The starting design is a 124-residue nanobody that sits against a largely helical surface of its target, a DUF1654 domain-containing protein from Gammaproteobacteria. All the structures and effects here come from computer prediction, so real binding may differ.

Target sequence: MSAQFKAAASYQQLSRRIQQQIARARDREQFAVTVYRFDEDDPAAWERMLGEFEELDYVSVSRVGVAEALITWNAAEAEAAS

Starting nanobody: AVQLQASGGGFVQPGGSLRLSCAASGFTFSDYAIGWFRQAPGKEREFVSYIDLDGDSTYYADSVKGRFTISRDNSKNTVYLQMNSLRAEDTATYYCAKSALLAGSPNKYWFSYWGQGTQVTVSS

Computed backbone of the complex, before any changes:
Amino acid sequence: MSAQFKAAASYQQLSRRIQQQIARARDREQFAVTVYRFDEDDPAAWERMLGEFEELDYVSVSRVGVAEALITWNAAEAEAAS
Amino acid sequence: AVQLQASGGGFVQPGGSLRLSCAASGFTFSDYAIGWFRQAPGKEREFVSYIDLDGDSTYYADSVKGRFTISRDNSKNTVYLQMNSLRAEDTATYYCAKSALLAGSPNKYWFSYWGQGTQVTVSS
């Protein structure tokens, strides 16, 4: 497996974990989740994922540390969207 | 610059078919889920369908299941929406958008880069 494929798998593993955290928060009718980058996570994948959320109109990212971010979404706009 | 451009809309009779295309540029297309949404005048933009990054998983709104098929061709950076058995209620502007989530979501606030859309009109 080339380095390119290993990098893609690393991003997908991180993103799926964070998506599960977001989904669980949404199921509990919460509007925020704090997410962490672990030592085994690829730092480039972490930055890419946060960058994707930062492009969204209704989602905010607060980078509270090098390996910690608060992701929030607006309840009123989320309700209008669904 | 990231762009998604929907095309292929038109006028069609009830029971007819149309195929929409969503041409993407400015990002690594094969890494992202792509979704179709639609908006009729006076209504909120609503979920239609999304497809995951490699095409293995597809999801549909209940109102279109069995009639619409989403697919993707990563070699052409394009997502398609085949719309069969069209009804008047399908009349809307159709938009495609890029998901920030790999697996996609029916919730539009996780999508971005909406473009101008393409009009579909189904008239009896």
């Amino acid at each position: 497996m080339s380095a390119q494929f290993k990098a893609a798998a690393s991003y997908q593993q991180l993103s799926r974990r964070i998506q599960q955290q977001i989904a669980r928060a949404r199921d509990r009718e919460q509007f925020a989740v704090t997410v962490y980058r672990f030592d085994e996570d690829d730092p480039a994948a972490w930055e890419r994922m946060l960058g994707e959320f930062e492009e969204l109109d209704y989602v905010s990212v607060s980078r509270v540390g090098v390996a910690e971010a608060l992701i929030t979404w607006n309840a009123a706009e989320a309700e209008a969207a669904s | 610059a990231v762009q998604l451009q929907a095309s292929g809309g038109g006028f069609v009779q009830p029971g007819g078919s149309l195929r929409l295309s969503c041409a993407a540029s400015g990002f690594t297309f094969s890494d992202y889920a792509i979704g179709w949404f639609r908006q009729a005048p006076g209504k909120e933009r609503e979920f239609v369908s999304y497809i995951d990054l490699d095409g293995d998983s597809t999801y549909y709104a209940d109102s279109v299941k069995g009639r619409f098929t989403i697919s993707r061709d990563n070699s052409k950076n394009t997502v398609y929406l085949q719309m069969n058995s069209l009804r008047a209620e399908d009349t809307a502007t159709y938009y495609c958008a890029k998901s920030a989530l790999l697996a996609g979501s029916p919730n539009k606030y996780w999508f971005s880069y909406w473009g101008q859309g393409t009009q579909v009109t189904v008239s009896s």

Residues are numbered sequentially along each chain, with no antibody numbering scheme. CDR3 supplies most of the packing: its Ala100, Leu101 and Trp110 gather around the target's Phe53, while binder Leu102 and Tyr109 extend the footprint. The binder's Asp31 and Lys98 form salt bridges with the target's Arg48 and Glu52 respectively, and binder Tyr32 hydrogen-bonds to both of those partners. Each change is made to the best nanobody so far, called the reference, and judged against it.

Ala103Leu leaves predicted binding about the same. This CDR3 residue hydrogen-bonds to the target's Gln19 through its backbone, which leucine does just as alanine did. Binder Asp31 picks up a hydrogen bond to target Gln12, but with no clear benefit, and the starting design remains the reference.

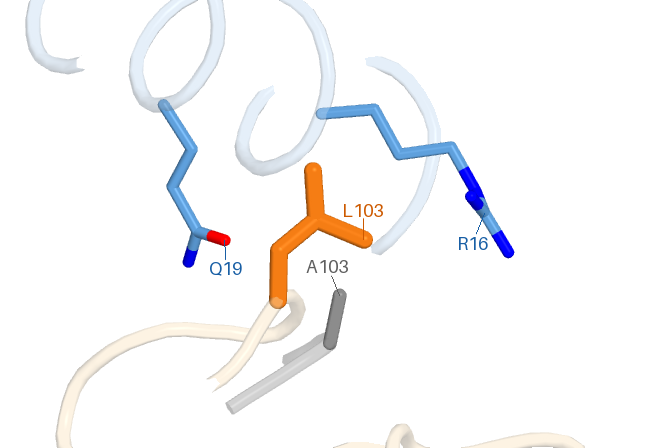
Ala103Leu beside target Arg16 and Gln19, with the old side chain in gray, the new one in orange and target residues in blue. Each close-up shows one of several predicted models, with close polar atoms joined by dashes; the discussion ignores those that don't recur across predictions.

With Ala100Leu, the modelled interface deteriorates. The CDR3 alanine nestles against the target's Glu52, Phe53 and Leu56, whereas the leucine variant cannot be placed reliably. The likely reading is that this spot lacks room for the larger side chain. Alanine stays.

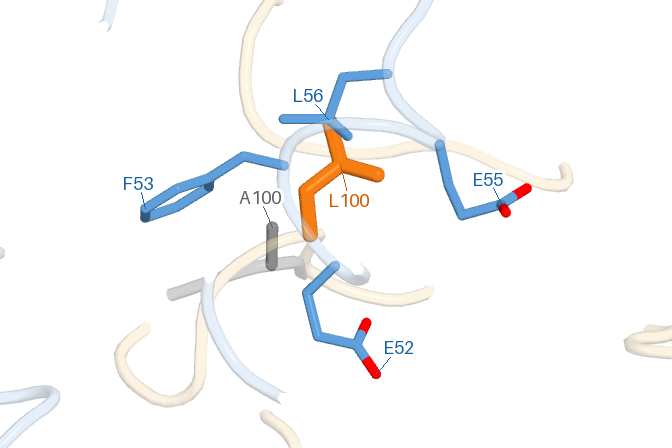
Ala100Leu laid onto the reference pose, with target Glu52, Phe53, Glu55 and Leu56.

Asp31Gln is predicted to be harmless, though no better. In CDR1, the aspartate's packing and salt bridge with target Arg48 give way to a hydrogen bond, and binder Tyr113 loses its packing against target Glu55. A neutral polar group seems able to stand in for the charge here. The reference keeps aspartate.

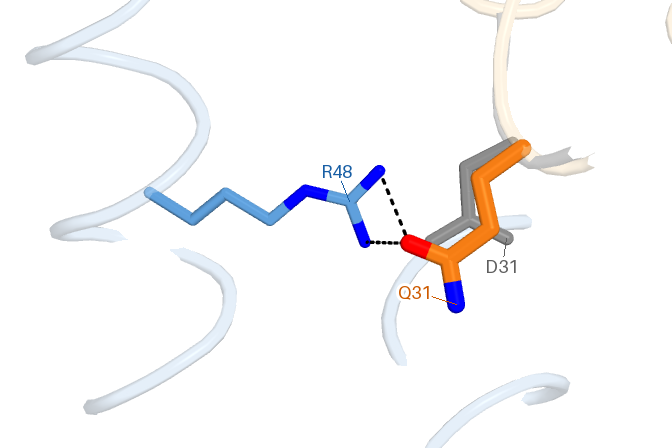
Asp31Gln next to the target's Arg48.

Asn107Val gives a poorer predicted binder and is dropped. The CDR3 asparagine only grazes the target's Arg26, Ala78 and Ala81, and the valine variant has no dependable pose, so the contacts explain little. A β-branched residue may suit the loop's shape less well.

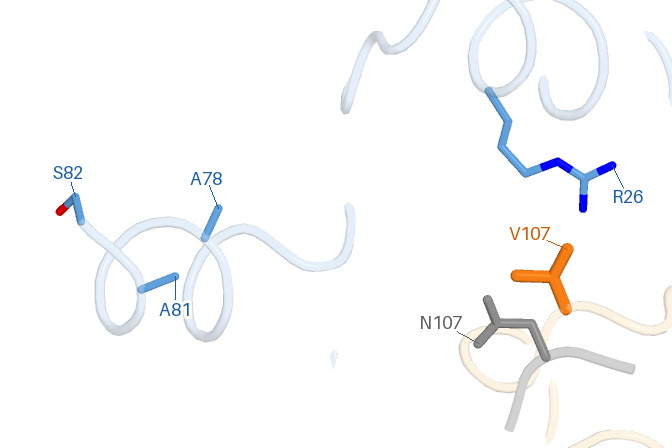
Asn107Val with target Arg26, Ala78, Ala81 and Ser82.

Asp31Ile weakens predicted binding. Isoleucine can offer target Arg48 neither the aspartate's salt bridge nor the hydrogen bond that glutamine made, which probably accounts for the difference, although the variant's placement is too uncertain to confirm it. Aspartate is retained.

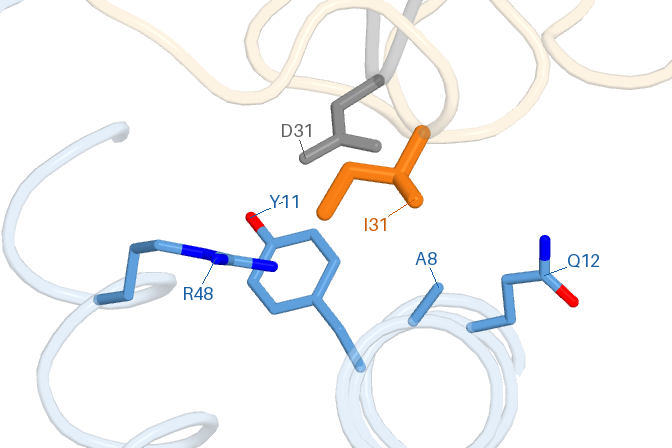
Asp31Ile among target Ala8, Tyr11, Gln12 and Arg48.

Lys98Arg makes little difference to predicted binding. Either positive side chain in this CDR3 position forms the salt bridge with target Glu52, which suggests that charge matters more than shape. Binder Ala100 and Tyr113 lose their packing against target Glu52 and Glu55 respectively, at no evident cost. Lysine stays.

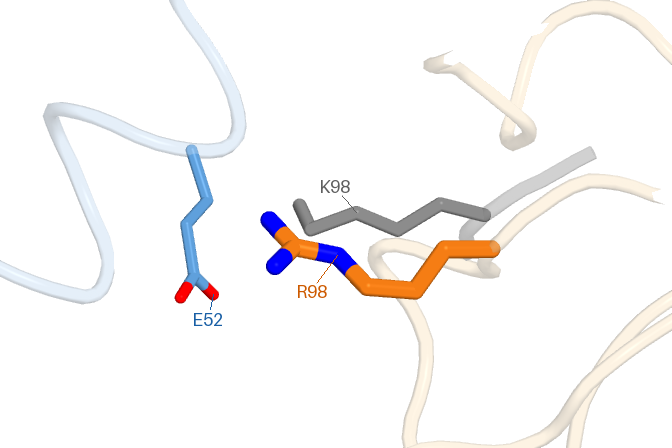
Lys98Arg opposite the target's Glu52.

With Leu53Tyr, in the binder's CDR2, the modelled interface improves. Leucine hardly reaches the target's Gln12, while tyrosine rests against it and hydrogen-bonds to target Arg16. A ring tipped with a hydroxyl plausibly suits this polar stretch of helix by offering both a packing surface and a bonding partner. CDR1 also engages more closely: its Asp31 and Tyr32 now lie against target Tyr11, and Asp31 hydrogen-bonds to target Gln12. This design becomes the reference.

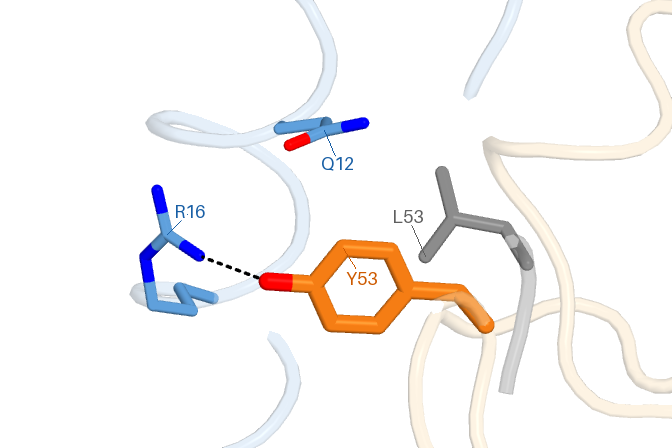
Leu53Tyr with target Gln12 and Arg16.

Trp110Met is predicted to be harmful. The CDR3 tryptophan spans a hydrophobic patch made of target Ile22, Phe53, Leu56, Val59 and Trp73, of which methionine reaches only Phe53 and Leu56. Being hydrophobic is apparently not enough without the breadth of the indole ring, and tryptophan is kept.

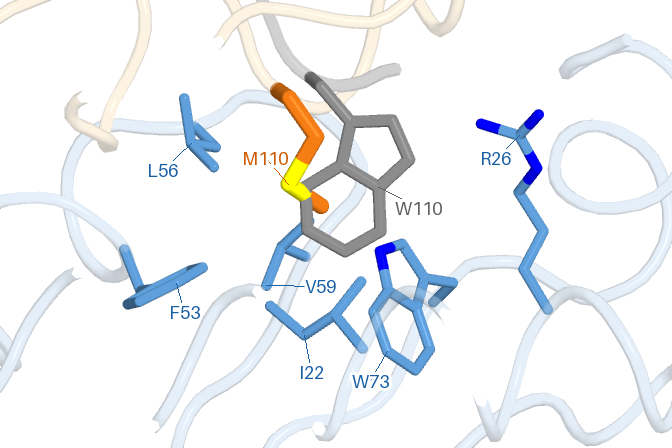
Trp110Met among target Ile22, Arg26, Phe53, Leu56, Val59 and Trp73.

Predicted binding is weaker with Tyr53Asp. One might expect an acid to pair with target Arg16, but the aspartate makes no lasting contact with the target, perhaps because it is too short. The tyrosine's bond to Arg16 and its packing against target Gln12 both disappear, and a new contact between binder Tyr109 and target Trp73 does not compensate. The reference keeps Tyr53.

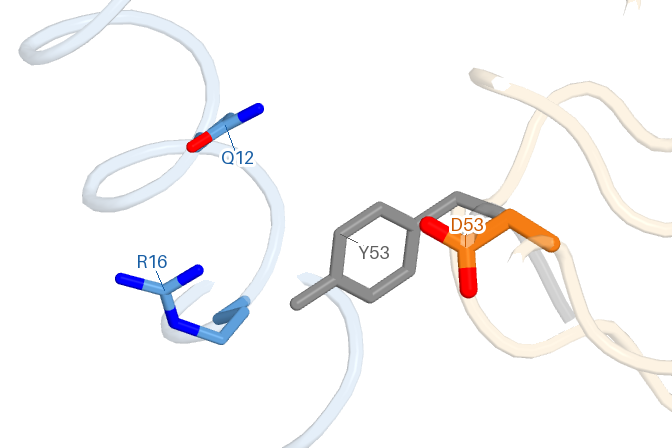
Tyr53Asp with target Gln12 and Arg16.

Thr28Asn yields a poorer predicted binder and is set aside. At this CDR1 position both side chains merely brush target Arg48, so the contacts do not explain the result.

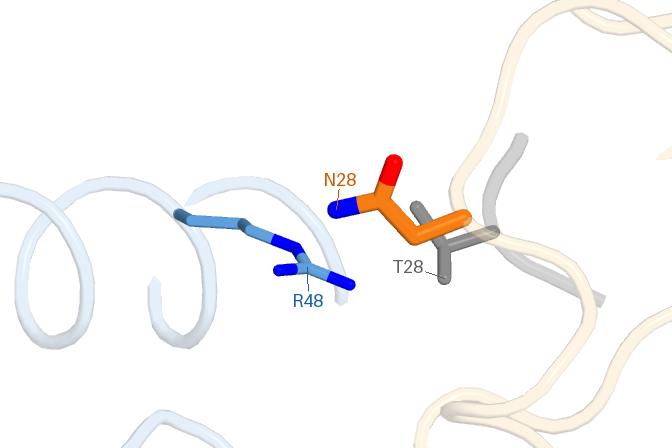
Thr28Asn near the target's Arg48.

The modelled interface deteriorates with Ala33Pro. Neither residue holds a contact with the target, but nearby binder residues lose theirs: Asp31 with target Tyr11 and Gln12, and Tyr53 its packing against Gln12. Binder Leu102 meets Tyr11 instead. Proline's constrained backbone may shift the end of CDR1 and its neighbours. Alanine is retained.

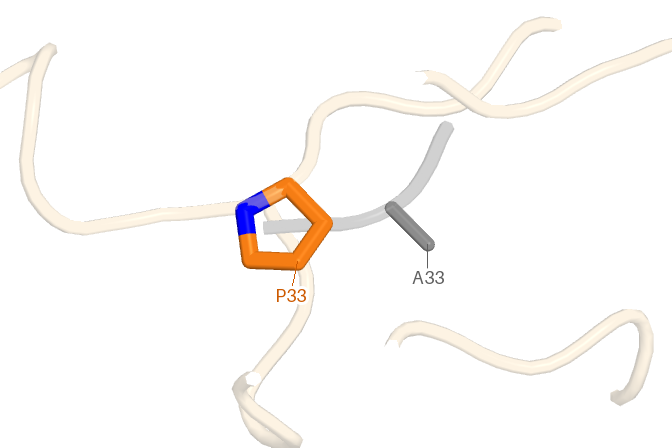
Ala33Pro, with no target residue close enough to be drawn.

Ala103Val makes a better predicted binder and joins Tyr53 in the reference. The backbone hydrogen bond to target Gln19 is present before and after, so the contacts give no reason for the gain. Since leucine here was neutral in the starting design, valine's β-branching may steady the loop, but that is conjecture.

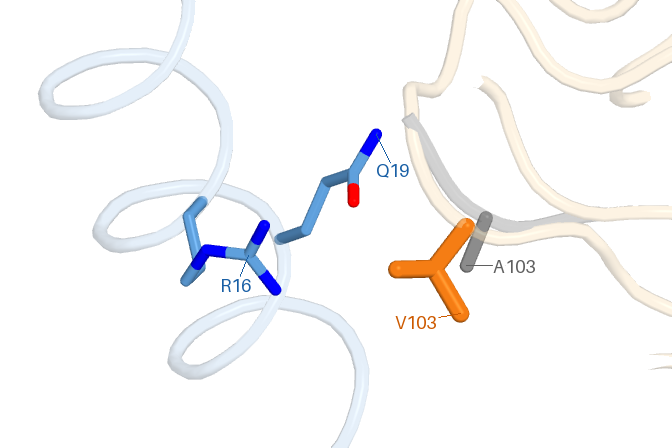
Ala103Val beside target Arg16 and Gln19.

With Trp110Leu, predicted binding is far weaker. Where tryptophan covers the hydrophobic patch, leucine only skims target Phe53 and Leu56. Binder Leu101 gains packing against target Met49, and the backbone of binder Leu102 bonds to target Ser15, yet these fall well short of making up the loss. As with methionine, the smaller side chain probably leaves the patch underfilled. Tryptophan stays.

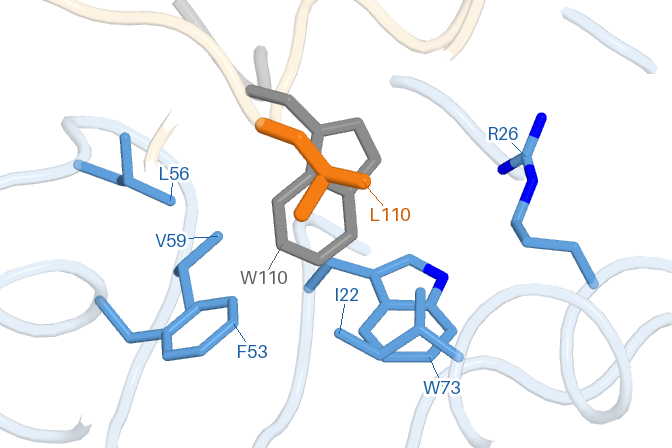
Trp110Leu among target Ile22, Arg26, Phe53, Leu56, Val59 and Trp73.

Phe111Leu is predicted to be neutral and is not adopted. Either residue at this CDR3 position makes only glancing contact with target Leu56. Elsewhere, binder Leu102 comes to rest against target Gln19.

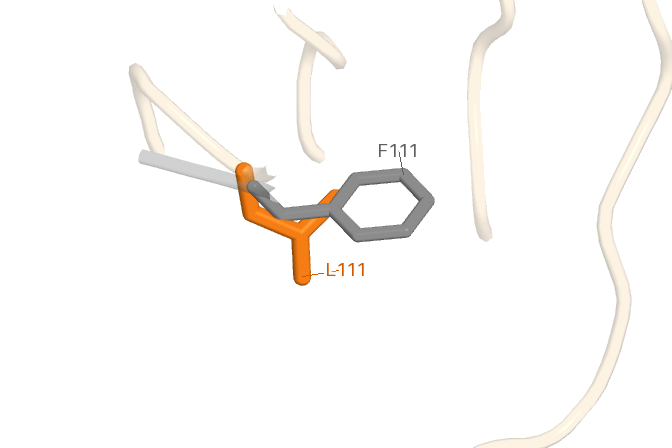
Phe111Leu, with no target residue near enough to show.

Phe111Tyr strengthens predicted binding and is carried into the reference. Tyrosine stays just as marginal to target Leu56 as phenylalanine. Binder Leu102 again meets target Gln19, but that also happened with Phe111Leu without benefit, so the contacts leave this gain unexplained.

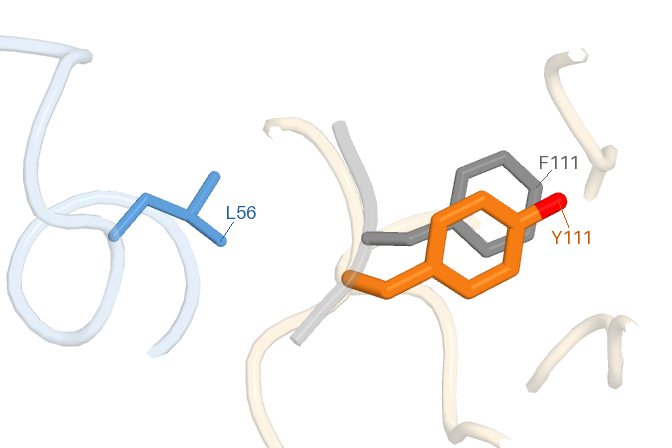
Phe111Tyr near the target's Leu56.

Asn107Tyr is predicted to be harmful. In the current reference, the asparagine hydrogen-bonds to the backbone of target Ala76 and lies against target Ala80. Tyrosine trades both for packing against target Arg26, while binder Lys108 and Tyr109 gain contacts with target Ser82 and Ala75 respectively. With valine also poorer earlier, a compact polar side chain seems the better fit, and asparagine remains.

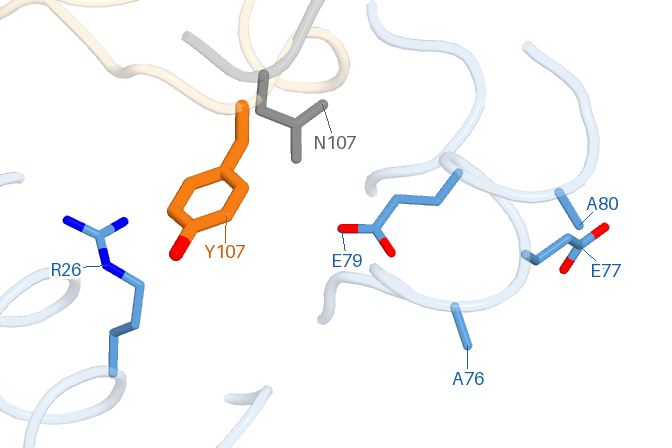
Asn107Tyr with target Arg26, Ala76, Glu77, Glu79 and Ala80.

Tyr113Trp gives weaker predicted binding. The CDR3 tyrosine hydrogen-bonds to target Glu55, which tryptophan scarcely reaches, presumably because it cannot put a donor where the hydroxyl sits. Binder Tyr32 and Ala100 gain packing against target Tyr11 and Phe53 respectively, but binder Leu102 parts from target Gln19. Tyrosine is kept.

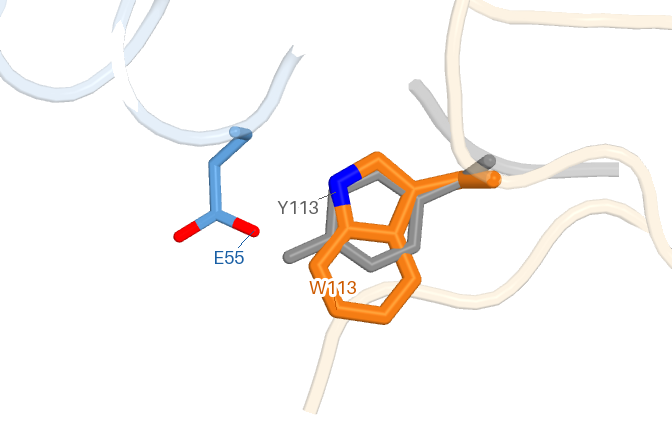
Tyr113Trp next to the target's Glu55.

Asp31Ile, now made in the current reference, produces a far poorer predicted binder and is rejected. Here the aspartate rests against target Tyr11, hydrogen-bonds to target Gln12 and pairs with target Arg48. Isoleucine does none of this and ends up loosely beside target Ser15, Arg16 and Gln19, while binder Tyr53 loses its packing against Gln12. The new neighbours suggest that the nanobody shifts once this polar anchor is gone.

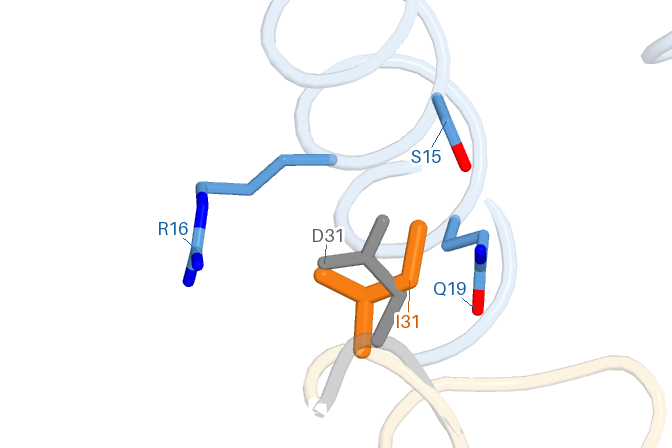
Asp31Ile with the reference binder laid onto the new pose, beside target Ser15, Arg16 and Gln19.

The best design overall is Leu53Tyr + Ala103Val + Phe111Tyr. It is a far better predicted binder than the start, and its interface is modelled with confidence.

Final nanobody: AVQLQASGGGFVQPGGSLRLSCAASGFTFSDYAIGWFRQAPGKEREFVSYIDYDGDSTYYADSVKGRFTISRDNSKNTVYLQMNSLRAEDTATYYCAKSALLVGSPNKYWYSYWGQGTQVTVSS

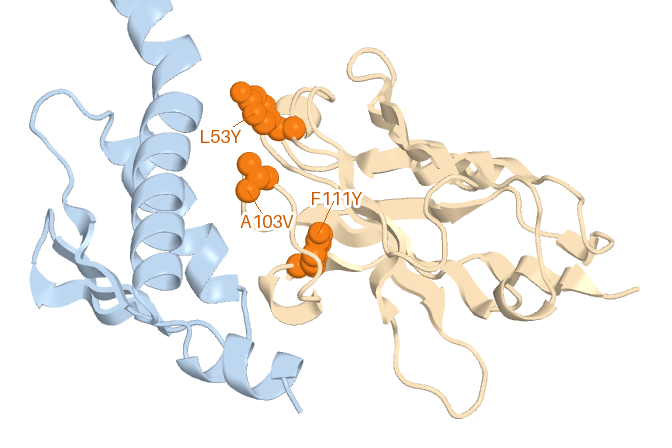
The whole final complex, with the target in pale blue, the binder in pale orange and the side chains that differ from the start as orange spheres.

Against this target, the predictions favor a well-fitted hydrophobic core with polar contacts around it. The core calls for a broad tryptophan at binder position 110, over target Phe53, Leu56, Val59 and Trp73, and a small alanine at 100. Binder Leu101, Leu102 and Tyr109 add packing, though no alternatives were tried there.

Around that core, the favored binder residues are aspartate or a hydrogen-bonding substitute at 31 for target Arg48, a positive charge at 98 alongside Tyr32 for target Glu52, and asparagine at 107 for the backbone of target Ala76. Tyrosines at 53 and 113 reach target Arg16 and Glu55 respectively. Valine at 103 and tyrosine at 111 are also preferred, for reasons the contacts do not reveal. The predictions argue against smaller aliphatic side chains at 110, extra bulk at 100 or 113, isoleucine at 31, a short acid at 53, valine or tyrosine at 107, proline at 33 and asparagine at 28.